Mutating a helical minibinder against ribonucleoside-diphosphate reductase

This site on ribonucleoside-diphosphate reductase, an enzyme that makes the precursors of DNA, mixes hydrocarbon and aromatic side chains with charged groups and exposed backbone. A binder must cover the oily surface while compensating any polar group that it separates from water. The one examined here has 64 residues in three helices. All the structures and binding effects described come from computation, and none has been measured.

The target sequence is: MASIYLCAHCVNALEAIRFYVSFACTFSFAERGLLEGNAKIMKFIARDEQLHLKGTQYIIRQWQTGVDGDEWKQIAEELEDEATKIFLDVVEQEKEWVDHLFAMGTIPNLSPEILKTYVEYLADSRMRAAGLKSPFSVRRHPLPWMRKWLNSDEVQNAAQEVEIMYLVSQVNTDLTDDDYNRFGKYL

The starting binder is: SELEEAKEHSRMRAKEYKALSKKDTPAGEILRVTGRPAAAYALNVYEQSGDEEFLEYVKLFLSN

Computed backbone of the complex, before any changes:
């Protein structure tokens, strides 16, 4: 039970914060006509991710409030500090990744400072939605232009029902030999 | 049509993506980090739905 609870917070923190920094960078390039194909697919992933995040946060809140039993509620109370640390560790990792990107050059309409503020904005919102106390106070969205990318109505298709969990696995690993074999018949 | 637009986009961008994927720049790094997940997502959509637009995006992402 404890491992499942902390795993849910890990998945939630990674999806809610890590992917959104890469979305911001991708969409910034796409506004300049670069990486437009990536941005198109990232819009679909972002919409599926928003729905998945709401589902994960709902389950966590059911555990925390005791709806699923007192044992879950006690586990959530006992592991509050560990769950908080998961989010804070992801925030620091994303800030380090921001510094890595800007050491390589520039990104249109972005700065290290604005992106790190965006990381804190996401963490503040997502920690509260996950029933955790947030040490951050960034309440104003630092990248308001992101709304048109994240709330786009332009595509509805069967793809929005594809489970996002395989994507987390693919982001952490290279394409497999099986993926290349499936693709090779189209080349 | 949407398919014909996707084919044209793939052709126009393939050379750009190949060159960019080799550069030590933020755009190159973003392409390398996001391109494979985007290809995996698009391939899965194509296999489940038959939407050929997504196959054209797979071709683009893996051309580099």
């Amino acid at each position: 039970m404890a491992s499942i609870y902390l795993c849910a917070h890990c998945v939630n923190a990674l999806e809610a914060i890590r992917f959104y920094v890469s979305f911001a960078c991708t969409f910034s390039f796409a506004e300049r006509g670069l990486l437009e194909g990536n941005a198109k697919i990232m819009k679909f992933i972002a919409r599926d991710e928003q729905l998945h995040l709401k589902g994960t946060q709902y389950i966590i809140r059911q555990w925390q409030t005791g709806v699923d039993g007192d044992e879950w509620k006690q586990i959530a109370e006992e592991l509050e500090d560990e769950a908080t640390k998961i989010f804070l560790d992801v925030v620091e990792q994303e800030k380090e990744w921001v510094d890595h990107l800007f050491a390589m050059g520039t990104i249109p309409n972005l700065s290290p400072e604005i992106l790190k503020t965006y990381v804190e904005y996401l963490a503040d919102s997502r920690m509260r939605a996950a029933g955790l106390k947030s040490p951050f106070s960034v309440r104003r969205h630092p990248l308001p232009w992101m709304r048109k990318w994240l709330n786009s109505d332009e595509v509805q298709n069967a793809a929005q029902e594809v489970e996002i969990m395989y994507l987390v696995s693919q982001v952490n690993t290279d394409l497999t030999d099986d993926d290349y074999n499936r693709f090779g018949k189209y080349l | 049509s949407e398919l014909e637009e996707a084919k044209e986009h793939s052709r126009m961008r393939a050379k750009e993506y190949k060159a960019l994927s080799k550069k030590d720049t933020p755009a190159g790094e973003i392409l390398r980090v996001t391109g494979r997940p985007a290809a995996a997502y698009a391939l899965n959509v194509y296999e489940q739905s038959g939407d050929e637009e997504f196959l054209e995006y797979v071709k683009l992402f893996l051309s580099n």

The first round makes Y17V in the binder's first helix, a mutation predicted to be harmful. Tyr17 rests against the target's Leu35 and hydrogen-bonds to the backbone of Gly37. With valine, the complex cannot be modelled reliably. The shorter side chain has no hydroxyl and suits a helix less well, either of which might matter. Tyrosine stays.

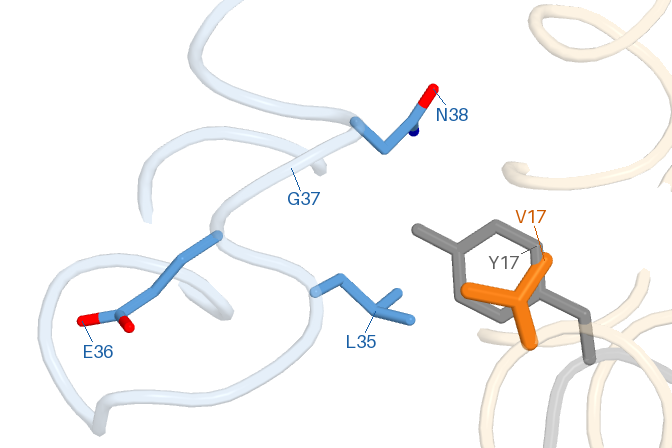
Y17V beside target residues Leu35 to Asn38, with the old side chain gray, the new one orange and the target blue. Here and below, any dashes link polar atoms that lie close in one sampled model; the text counts only contacts that most of the models share.

L31I, in the second helix, is predicted to be harmless but brings no gain. Both isomers touch the target's Leu35, although the binder's neighbouring Ile30 loses contact with Thr26 and Leu101. Either hydrocarbon shape seems acceptable, and leucine is retained.

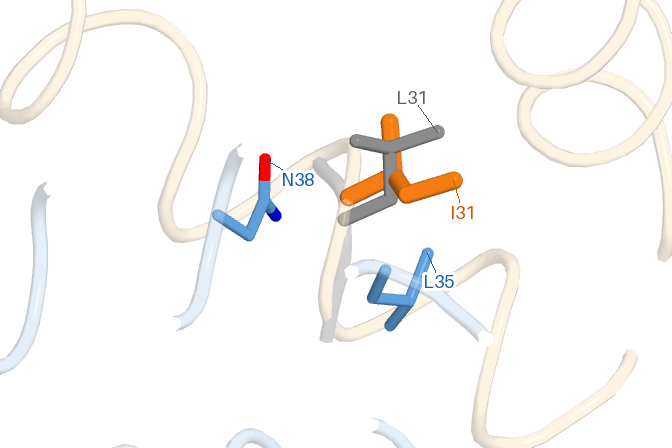
L31I with the target's Leu35 and Asn38.

In the third helix, E53D is predicted to be harmful. Glu53 forms a salt bridge with the target's Lys40, whereas the aspartate variant has no dependable placement. The charge is unchanged, so shorter reach or weaker helix formation may be responsible. The mutation is dropped.

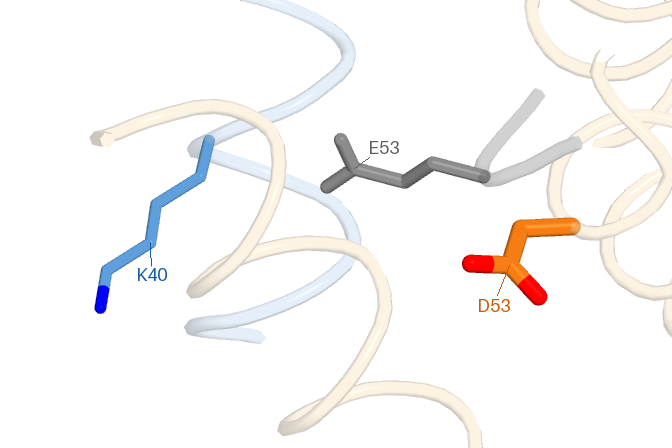
E53D with the target's Lys40.

The next round tries E47L in the second helix, and the prediction is that it is very harmful. Glu47 lies against the target's Arg182 and pairs with its charge. Leucine cannot supply that pairing, which may be why no convincing complex emerges. Glutamate remains.

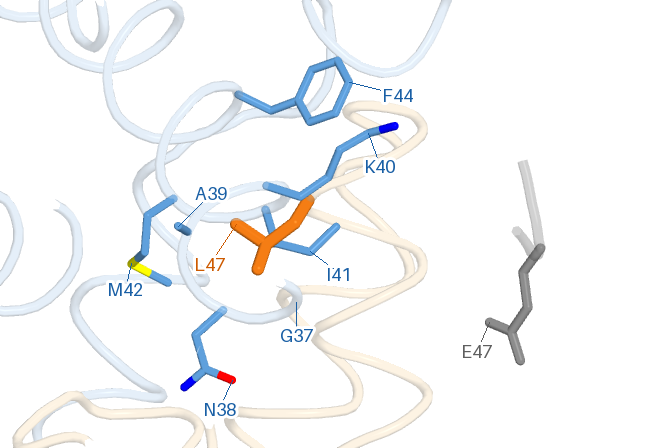
E47L laid onto the earlier design's pose, with target residues Gly37 to Met42 and Phe44.

L55V, in the third helix, is also predicted to be harmful. Leu55 meets the ring of the target's Tyr186, but with valine the binder's position becomes uncertain. A shorter, β-branched side chain may fall short of the ring or weaken the helix, and it is not adopted.

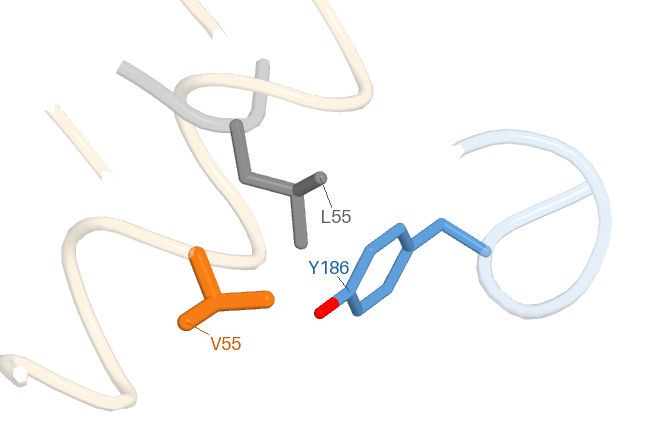
L55V laid onto the earlier design's pose, with the target's Tyr186.

Near the start of the second helix, A27P is predicted to be severely harmful. Ala27 sits against the target's Phe29, and the variant yields no trustworthy arrangement. A second proline directly after the binder's Pro26 could distort the backbone or crowd this contact, so alanine is kept.

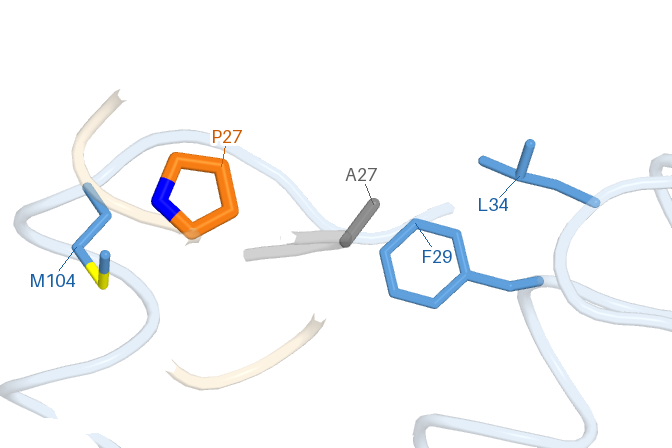
A27P laid onto the earlier design's pose, with the target's Phe29, Leu34 and Met104.

L62P, in the binder's tail, is predicted to be very helpful. Leu62 touches the target's Leu175 and Phe183, while proline makes no lasting contact. Elsewhere, the binder's Leu20, Tyr41 and Leu60 gain contacts with Leu35, Asp48 and Gly37, respectively. Its Phe61 leaves Gly37, and Glu47 loses the salt bridge to Arg182, which is evidently dispensable in this variant. The benefit may be indirect, with proline restricting the tail and changing how the binder settles. This becomes the best design so far.

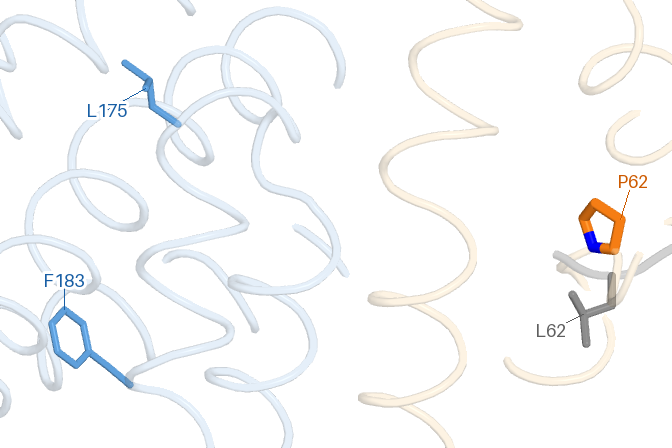
L62P with the target's Leu175 and Phe183.

Adding S10V in the first helix is predicted to be strongly helpful. Ser10 has no persistent contact, and valine only grazes the target's Ile41, but the binder shifts. Its His9 now meets Lys40 and its Met12 meets Glu36 and Gly37, while its Tyr17 gives up Leu35 and backbone hydrogen bonds to Gly37 and Asn38. The gain probably owes more to this repositioning than to valine's own small contact. The design with both L62P and S10V is carried forward.

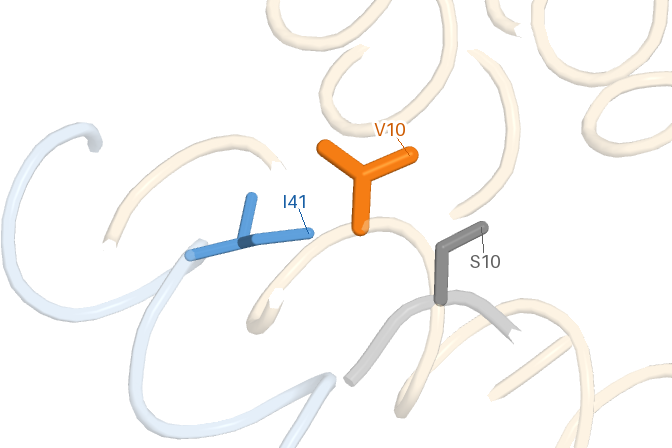
S10V with the target's Ile41, the old binder laid onto the new pose.

Further along that helix, E16Q is predicted to be very harmful. In the best design so far, Glu16 touches the target's Leu35 and Gly37 and hydrogen-bonds to the backbone of Glu36, Gly37 and Asn38. Glutamine loses the bond to Glu36 and the packing against Gly37. A charged carboxylate, with two acceptor oxygens, probably suits this run of backbone NH groups better than a neutral amide does. Glutamate is kept.

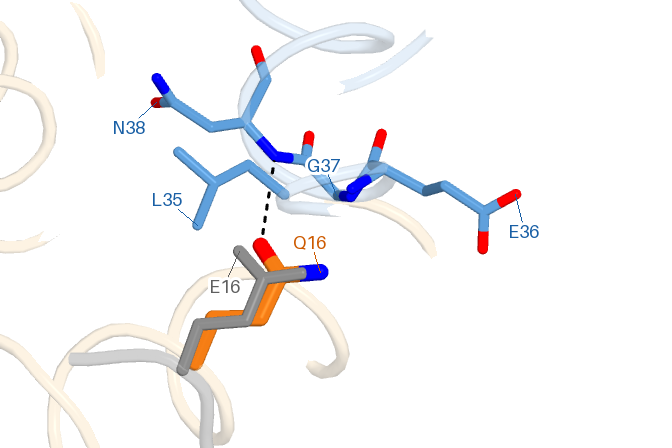
E16Q with target residues Leu35 to Asn38.

Reversing the same charge with E16R is predicted to be harmful. Arginine keeps only the contact with the target's Leu35 and loses all the backbone bonds, consistent with a site that needs an acceptor. The contacts do not explain why it suffers less than glutamine. Glu16 again stays.

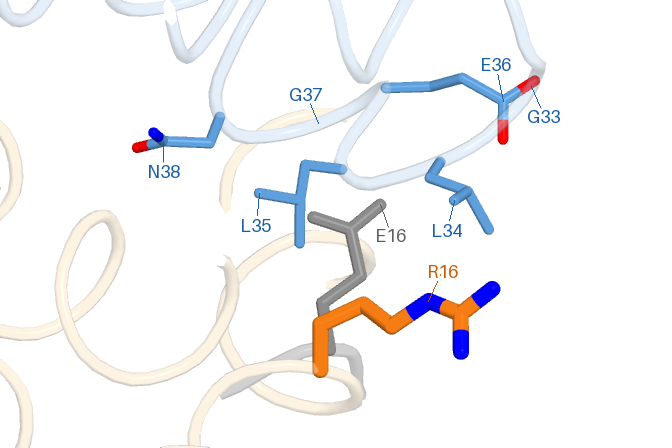
E16R with target residues Gly33 to Asn38.

The following round makes L31E in the second helix, with a predicted effect that is very harmful. Leu31 now lies against the target's Leu35 and Asn38. Glutamate still touches Leu35 and hydrogen-bonds to Asn38, but the binder's Arg13 loses its own bond to that asparagine. New contacts from the binder's Met12 to Lys40 and Ile30 to Leu35 do not compensate. Since isoleucine is tolerated earlier, the likely cost is stripping water from a charge beside an oily surface. Leucine remains.

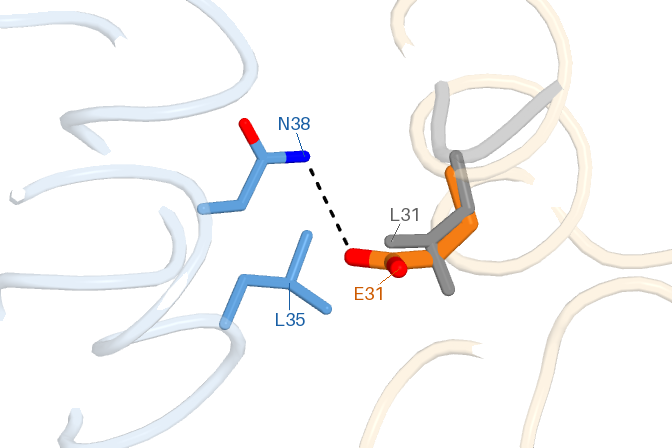
L31E with the target's Leu35 and Asn38.

Y41F, in the same helix, is predicted to be harmless, leaving the design about level. Both rings lie against the target's Ile41 and Phe44. Phenylalanine adds Val162, while the binder's Pro37 loses Met42. The ring appears to do the work without needing the hydroxyl, but with no clear gain tyrosine is retained.

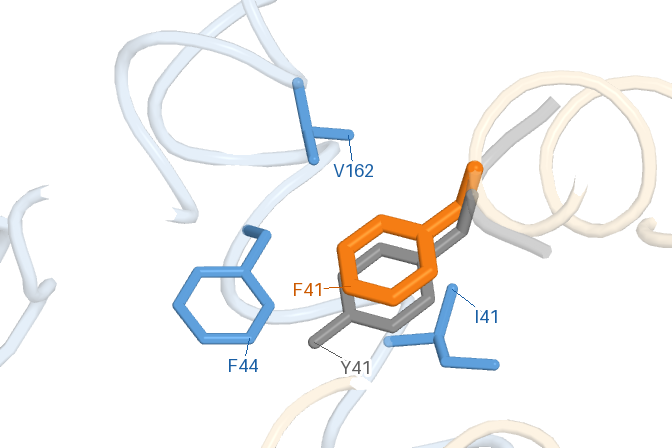
Y41F with the target's Ile41, Phe44 and Val162.

Back in the first helix, R13Q is predicted to be harmful. Glutamine, like arginine, touches the target's Gly37, Asn38 and Ile41 and hydrogen-bonds to Asn38, so the contacts leave the decline unexplained. Arginine's charge may contribute, perhaps by stabilizing the binder itself, and it is kept.

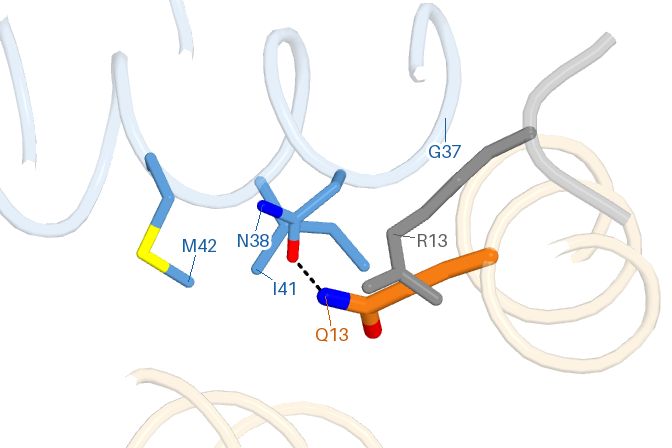
R13Q with the target's Gly37, Asn38, Ile41 and Met42.

In the loop before the second helix, D24K is predicted to be harmless and makes no real difference. Aspartate and lysine each just brush the target's Met104. The position probably remains surrounded by water, where either charge is acceptable. The mutation is not taken up.

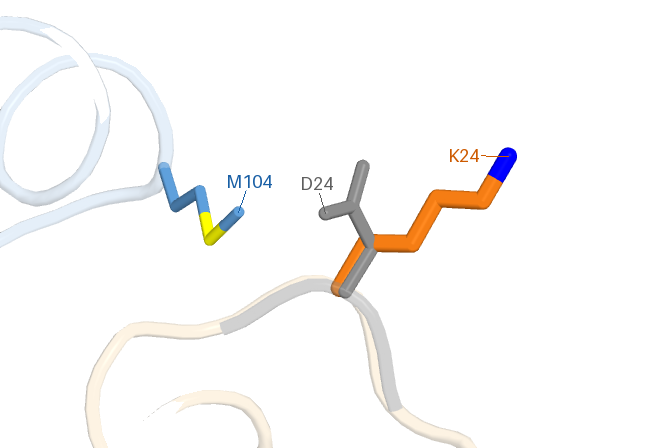
D24K with the target's Met104.

At the start of the second helix, P26S is likewise predicted to be harmless. Pro26 lies against the target's Leu101, Met104, Gly105, Thr106 and Ile107. Serine gives up packing on Met104 and Thr106 but hydrogen-bonds to the Thr106 backbone. The exchange seems roughly even, and proline stays.

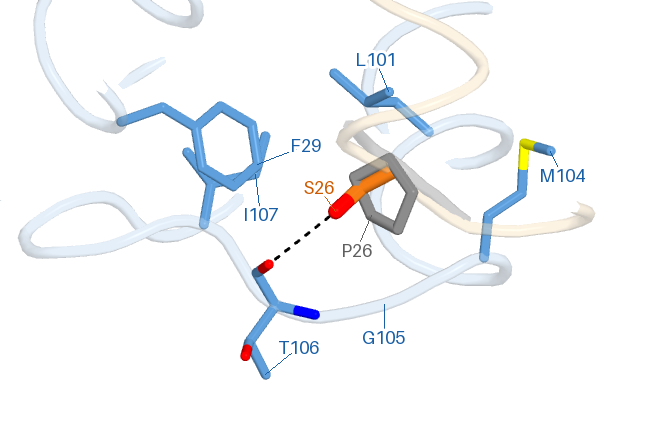
P26S with the target's Phe29, Leu101 and Met104 to Ile107.

The best design overall carries S10V and L62P. It has a confidently modelled interface and is predicted to be a large improvement on the start.

Its sequence is: SELEEAKEHVRMRAKEYKALSKKDTPAGEILRVTGRPAAAYALNVYEQSGDEEFLEYVKLFPSN

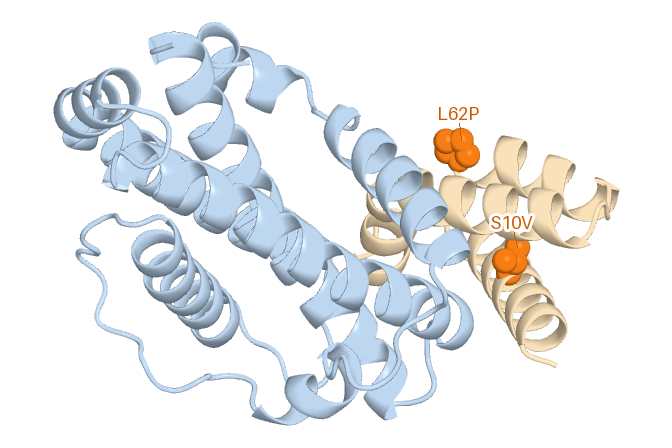
The whole final complex, with the target pale blue, the binder pale orange and the side chains that differ from the start as orange spheres.

The predictions favor an interface carried by the binder's first two helices. In the first, they favor a carboxylate at position 16 facing the target's Glu36 to Asn38 backbone, and arginine at 13 beside Asn38. In the second, they favor alanine at 27 against Phe29, leucine or isoleucine at 31 against Leu35, and an aromatic ring at 41 against Ile41 and Phe44. The binder's Ile30 and Val33 cover Trp97, its Thr34 bonds to Asn38 and its Arg36 pairs with Asp174, though none of these is tested by mutation. Position 26 accepts proline or serine, and 24 accepts either charge.

Valine at 10 and proline at 62 are favored despite little or no contact of their own, apparently through how the whole binder sits. The changes to avoid are loss of the carboxylate at 16, glutamine at 13, proline at 27 and an acid at 31. Shortening Tyr17, Glu53 or Leu55, or replacing Glu47 with leucine, is also disfavored in the starting design, although these residues lie outside the final modelled interface.